The target was an FHA domain-containing protein from a Gammaproteobacteria bacterium. Its binding site combined a patch of beta strands with neighboring loops, and the binder was a 124-residue nanobody.

Target sequence: MAKLILTHDGVNLRDYPLDKDRVSLGRKPENEIQLDDAAVSSTHVVFDRVESSYLEDHYDYYIEDMNSTNGTMVNAIGVDRQLLKHGDVVQVGKHKFLFDSGTGELAETAIYLPDND

Starting nanobody: EVQLVESGGGLVRAGGSLRLSCAASLRTSTLTIIAMGWFRQDPGKEREFVAAIFWNDGGTSYPDSVKGRFTISKDNARNAVYLQMNNLKPEDTAVYYCAVLALNTVTSDLDIYWGQGTQVTVSS

Here is the predicted structure of the unmutated complex.
């Protein structure tokens, strides 16, 4: 199962499963992932899962910025809507999340790095 | 900006229990606690995540090595967390550090602040 992993300084702090067709992230409590941060928009970004065109019983996961004030980054690059790949780092405000597709060979070993130094 | 005071460490026999406490003093009104938790470290090794609790929804996180044995809880009024450690094993011997993940609402900096640590020793 795909998930977002909240990370800070190379430490994995919490898993957020992407177990719905749409998971929202934002400041307001109505979001599935709530960030108590004024720099985060009320509904900042959504994660959509879509059945894969190429593999039965697999999903593609898209991230979509919901016209947020401060933007959304994937691997330090601002995005509007983009297919997520295993190991991508999503940043909203100062909060960083590792995308774990749940199907990658590196799911257990990819948690450690990418960027917190 | 943040002071953390840990207590509750000590020596205990395998199978025993300890309860760690940690209180955070926030020096400025611009800091918001996102999460508090515990890490542990043996000399010469990297710090290992032990437990976290999130301030907004009370969500908890544990690695497999302590699931079912350790329970984290919080007291929002005191900015404090507690770690109940049951069925302790010699492998749990380490210095346990309290940590707070805090957001500065003015600068938007997100940082982890660390305590000085408390020794937990589990003897066979």
């Amino acid at each position: 199962m795909a998930k977002l992993i909240l990370t800070h300084d190379g430490v994995n702090l919490r898993d957020y499963p992407l177990d719905k067709d749409r998971v929202s992230l934002g400041r307001k409590p109505e979001n599935e992932i709530q960030l108590d941060d004024a720099a985060v928009s009320s509904t900042h970004v959504v994660f959509d899962r879509v059945e894969s065109s190429y593999l039965e019983d697999h999903y593609d996961y898209y991230i979509e910025d919901m016209n947020s004030t401060n933007g959304t980054m994937v691997n330090a690059i601002g995005v509007d809507r983009q297919l997520l790949k295993h190991g991508d780092v999503v940043q909203v405000g100062k909060h960083k999340f590792l995308f774990d597709s749940g199907t990658g060979e590196l799911a257990e070993t990819a948690i450690y790095l990418p960027d917190n130094d | 900006e943040v002071q953390l005071v840990e207590s509750g460490g000590g020596l205990v026999r395998a199978g025993g229990s300890l309860r760690l406490s940690c209180a955070a003093s926030l020096r400025t009104s611009t800091l918001t606690i996102i999460a508090m938790g515990w890490f542990r470290q043996d000399p010469g090794k990297e710090r290992e995540f032990v437990a976290a609790i999130f301030w907004n929804d009370g969500g908890t996180s544990y690695p497999d090595s302590v699931k079912g044995r350790f329970t984290i809880s919080k007291d929002n009024a005191r900015n404090a967390v507690y770690l109940q450690m049951n069925n302790l094993k010699p492998e749990d011997t380490a210095v346990y550090y309290c940590a707070v993940l805090a957001l500065n609402t003015v600068t938007s900096d997100l940082d982890i602040y660390w305590g000085q640590g408390t020794q937990v020793t589990v003897s066979s």

Every structure here was predicted, and every binding outcome was inferred from those models rather than measured. Numbering runs sequentially along each chain, without an antibody scheme.

On the target, the strands supplied L6, H8, V11, N12, L13, R14, Q34 and H95, and the loops supplied D36, D37, A39 and K94. The nanobody met them mainly through its CDR2 and CDR3 loops. Each candidate was built on, and compared with, the best design so far, called the working design.

The first candidate, S61I, replaced a CDR2 serine that hydrogen-bonded to the backbone of target L13. With this mutation, binding was predicted to be poorer. The model could not place the binder reliably, perhaps because isoleucine adds bulk and has no hydroxyl to offer a backbone partner.

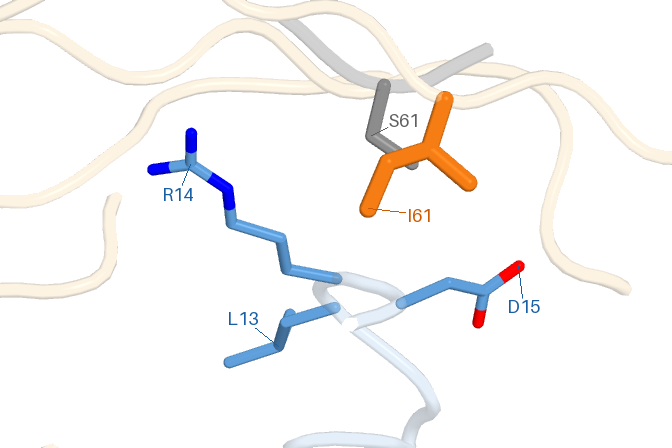
Binder S61I beside target L13, R14 and D15, with the old side chain gray, the new one orange and target residues blue. In every panel, a dashed line is a polar contact in that particular model; only those that persist from model to model count as bonds in the text.

N56I changed a CDR2 asparagine that hydrogen-bonded to the backbone of target Q34. It was a large predicted gain for binding and entered the working design. The binder shifted, and I56 rested against target Q34 and D36. Even polar residues have carbon atoms to pack against, and that fit may have outweighed the lost bond.

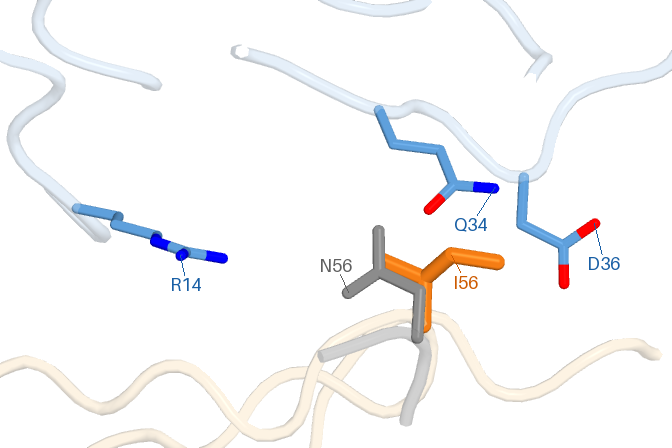
N56I beside target R14, Q34 and D36.

F54M altered the CDR2 phenylalanine lying against target L6, L13 and R14. The prediction was a binder far less potent than the working design. No dependable arrangement emerged, and a flexible methionine probably could not replace a broad, rigid ring on this largely nonpolar patch.

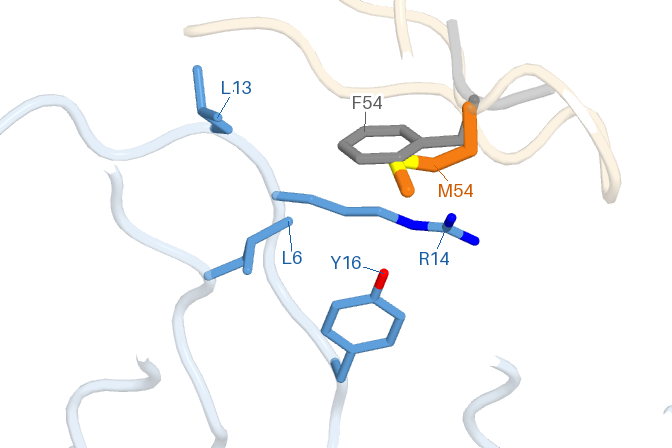
F54M superimposed on the earlier pose, with target L6, L13, R14 and Y16.

D57E lengthened the CDR2 aspartate that formed a salt bridge with target R14. Carrying it, the binder was expected to attach much less firmly. Its placement became uncertain although the charge was unchanged, suggesting that the bridge depended on aspartate's shorter reach.

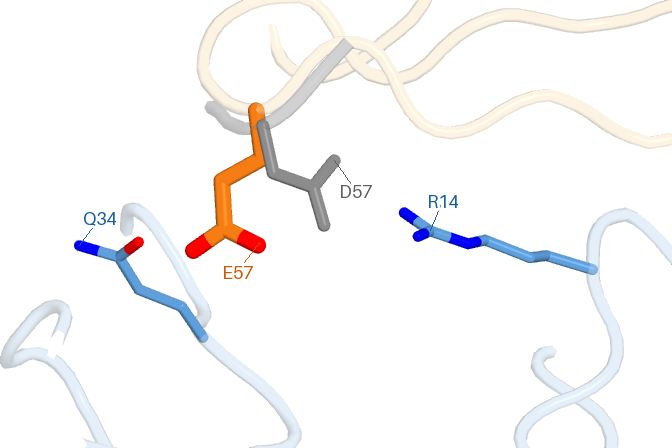
D57E superimposed on the earlier pose, with target R14 and Q34.

L110I changed a CDR3 leucine that touched target H8 and K94 and hydrogen-bonded to H8 through its backbone. Modelled binding was better, and the mutation was kept. I110 lacked that bond in this model but touched target H95 as well as H8 and K94, while binder D109 gained a salt bridge to K94. Branching closer to the backbone may have seated this stretch of loop more snugly.

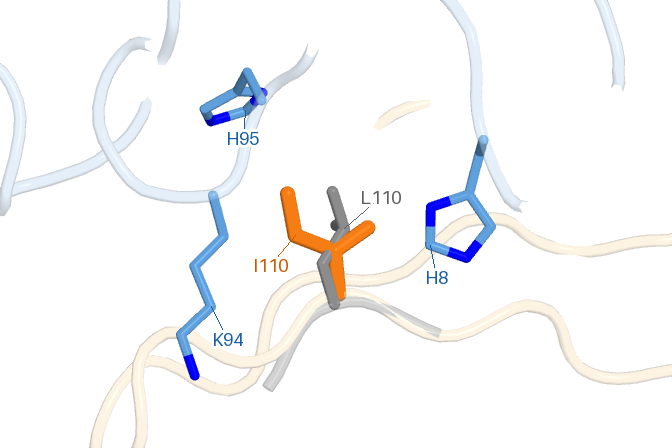
L110I among target H8, K94 and H95.

L101F put a ring in place of a CDR3 leucine resting on target H8. This was a large computed loss for binding. The complex had no trustworthy pose, possibly because phenylalanine was too bulky for the space beside the histidine.

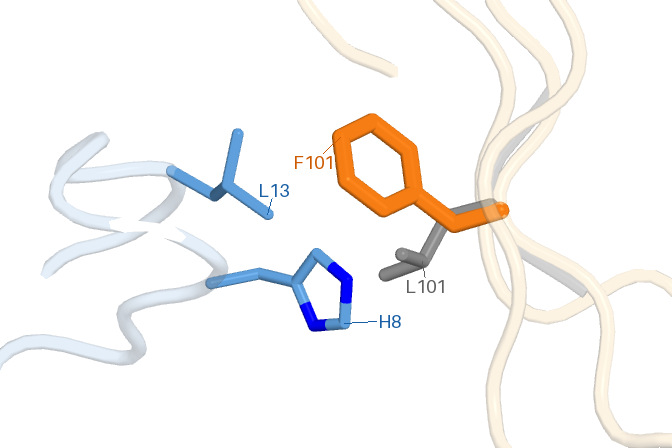
L101F superimposed on the earlier pose, with target H8 and L13.

I110V trimmed the isoleucine contacting target H8, K94 and H95. It was predicted to leave the binder far less potent. The model settled on no clear placement. Valine keeps the branch but is one carbon smaller, so side-chain reach probably mattered as well.

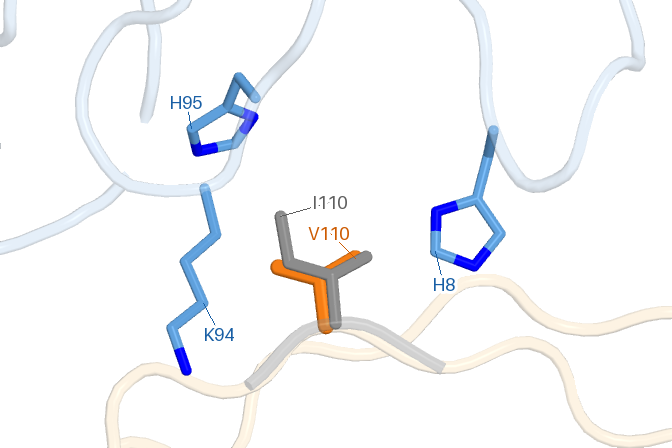
I110V superimposed on the earlier pose, with target H8, K94 and H95.

F54Y added a hydroxyl to the ring covering target L6, L13 and R14. The resulting binder was expected to hold on much less firmly. It could not be positioned with confidence, hinting that the patch had little room for a polar tip.

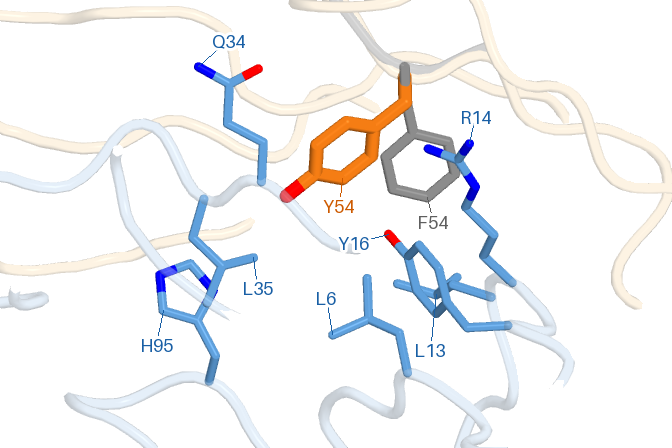
F54Y superimposed on the earlier pose, with target residues including L6, L13 and R14.

T32R replaced a CDR1 threonine that only grazed target D36. With arginine there, binding was predicted to improve, and the mutation joined N56I and L110I in the working design. R32 made no persistent contact with the target, so the contacts did not explain the gain. Longer-range attraction to the acidic loop was one possibility.

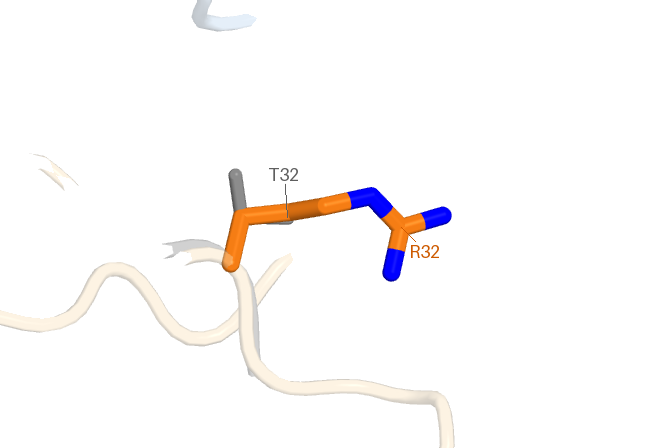
T32R, with the old binder superimposed on the new pose and no target residue close enough to draw.

F54V exchanged the ring on target L6, L13 and R14 for a small branched side chain. The computed result was a heavy loss for binding. V54 reached only R14, and binder S61 lost its hydrogen bond to target L13. The ring therefore seemed both to cover the leucines and to support a neighboring bond.

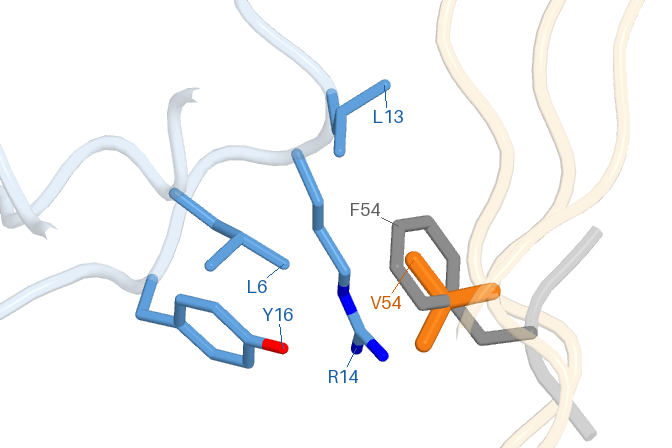
F54V beside target L6, L13, R14 and Y16.

L101F was tried again, now alongside R32, replacing the leucine against target H8. Predicted potency fell far below that of the working design. F101 lay against target L13 instead, and binder I110 lost touch with target K94, suggesting that the larger residue disturbed the seating of CDR3.

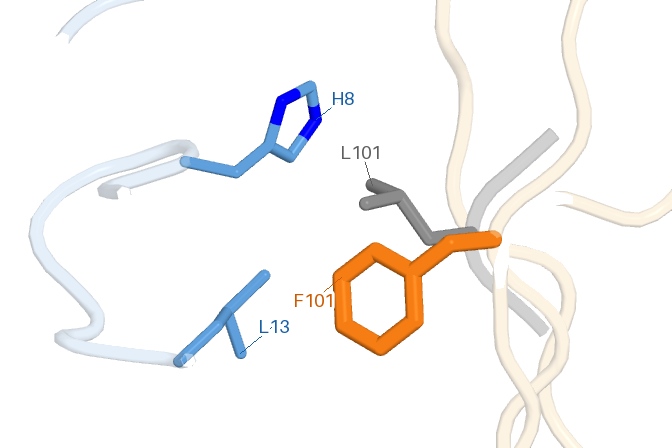
L101F beside target H8 and L13.

I34Y enlarged a CDR1 isoleucine that lightly brushed target H95. Carrying it, the binder was modelled as attaching much less firmly. Y34 pressed against H95 and hydrogen-bonded to it, and binder S108 gained a hydrogen bond to target D37. However, binder I110 came away from target K94 and H95, so the new bonds apparently cost more valuable packing.

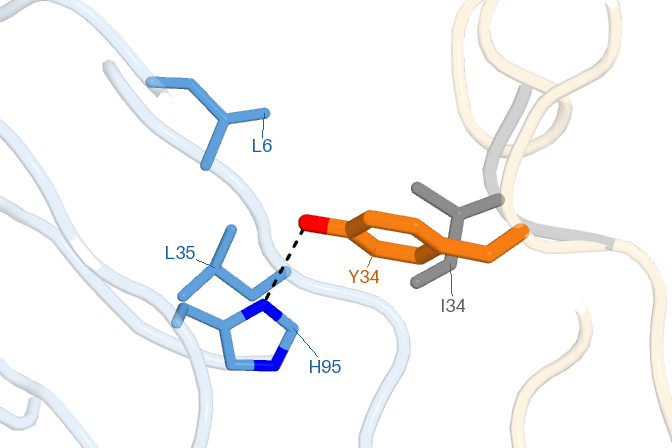
Binder I34Y beside target L6, L35 and H95.

D109R reversed the charge of the CDR3 aspartate paired with target K94. With that reversal, binding was expected to be far poorer. No reliable pose was found, consistent with trading a salt bridge for repulsion between positive side chains.

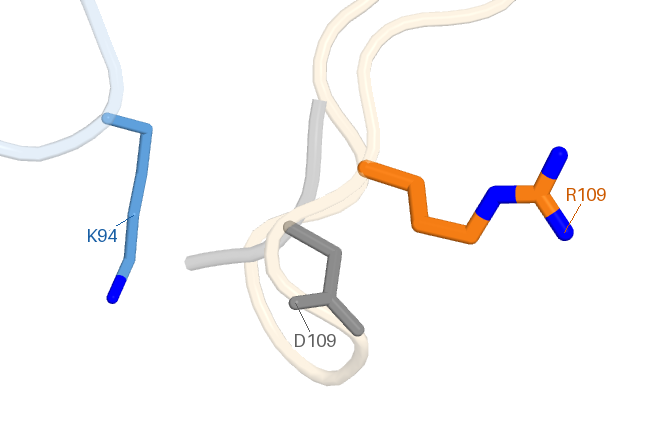
D109R beside target K94.

L103F changed the CDR3 leucine that leaned on target D37. It was a large predicted loss for binding. The binder's position was left in doubt, and the wider ring may have fitted poorly against the target loop.

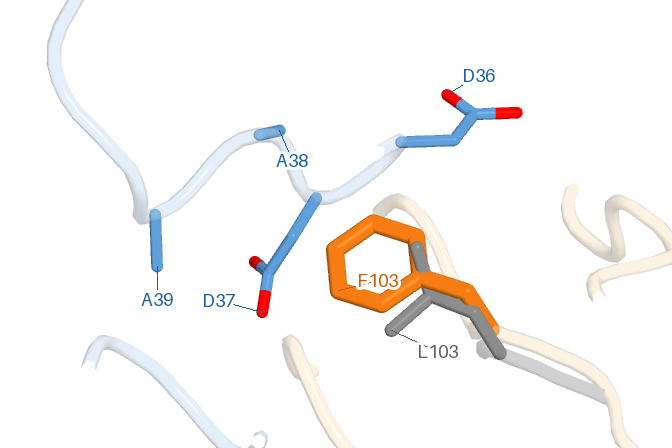
L103F beside target D36, D37, A38 and A39.

F54Y returned, this time with R32 present, at the ring contacting target L6, L13 and R14. It rendered the binder far less potent in the prediction. Y54 kept its contact with R14 and hydrogen-bonded to the L13 backbone, but it no longer packed against the leucines, and binder S61 lost its own bond to L13. Satisfying the hydroxyl probably pulled the ring out of place.

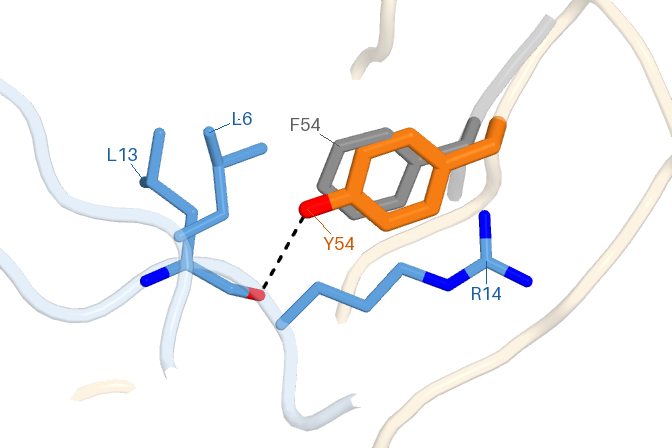
F54Y beside target L6, L13 and R14.

L103M substituted an unbranched chain for the leucine on target D37. This binder was expected to grip much less firmly. M103 still touched D37, and binder S108 gained contact with target K94, so the contacts offered no clear explanation.

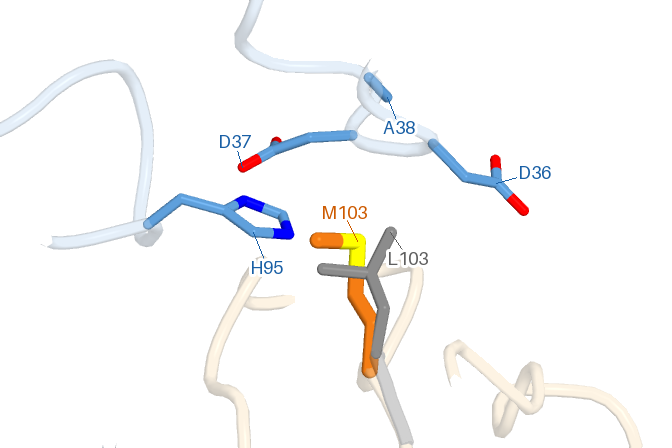
L103M beside target D36, D37, A38 and H95.

I110V was revisited in the design containing R32, where the isoleucine touched target H8, K94 and H95 and also made a backbone hydrogen bond to H8. With valine, computed binding was far poorer. V110 still touched H8 and K94 but lost both the H95 contact and the bond, suggesting that it was too short to span the site.

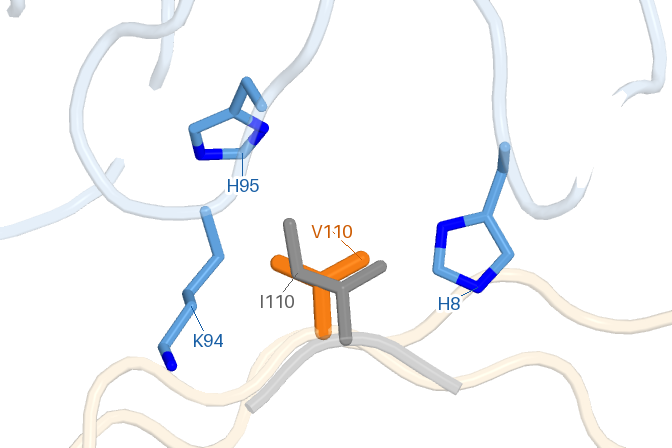
I110V among target H8, K94 and H95.

The best design overall carried T32R+N56I+L110I. It was predicted to bind far better than the starting nanobody, and its interface was modelled with confidence.

Final nanobody: EVQLVESGGGLVRAGGSLRLSCAASLRTSTLRIIAMGWFRQDPGKEREFVAAIFWIDGGTSYPDSVKGRFTISKDNARNAVYLQMNNLKPEDTAVYYCAVLALNTVTSDIDIYWGQGTQVTVSS

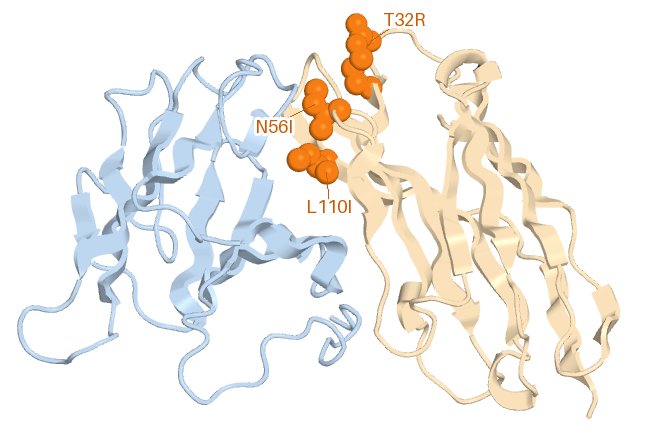
The whole final complex, with the target pale blue, the binder pale orange and the side chains of T32R+N56I+L110I as orange spheres.

Against this target, the predictions favored closely fitted nonpolar side chains flanked by specific polar partners. In CDR2, that meant phenylalanine at 54 over target L6, L13 and R14, isoleucine at 56 against Q34 and D36, aspartate at 57 paired with R14, and serine at 61 bonded to the L13 backbone. In CDR3, they favored leucines at 101 and 103 against target H8 and D37 respectively, aspartate at 109 paired with K94, and isoleucine at 110 spanning H8, K94 and H95. Arginine at binder position 32 helped without a lasting contact. Binder F39, F49 and I112 also touched target V11, L13 and H8 respectively, but were never varied.

The predictions disfavored methionine, valine or tyrosine at binder position 54, aromatic rings at 34, 101 or 103, isoleucine at 61 and a positive charge at 109. Even the conservative mutations D57E, L103M and I110V were costly in the models, so shape and reach appeared to matter as much as chemical class. New hydrogen bonds did not seem to repay the loss of established packing.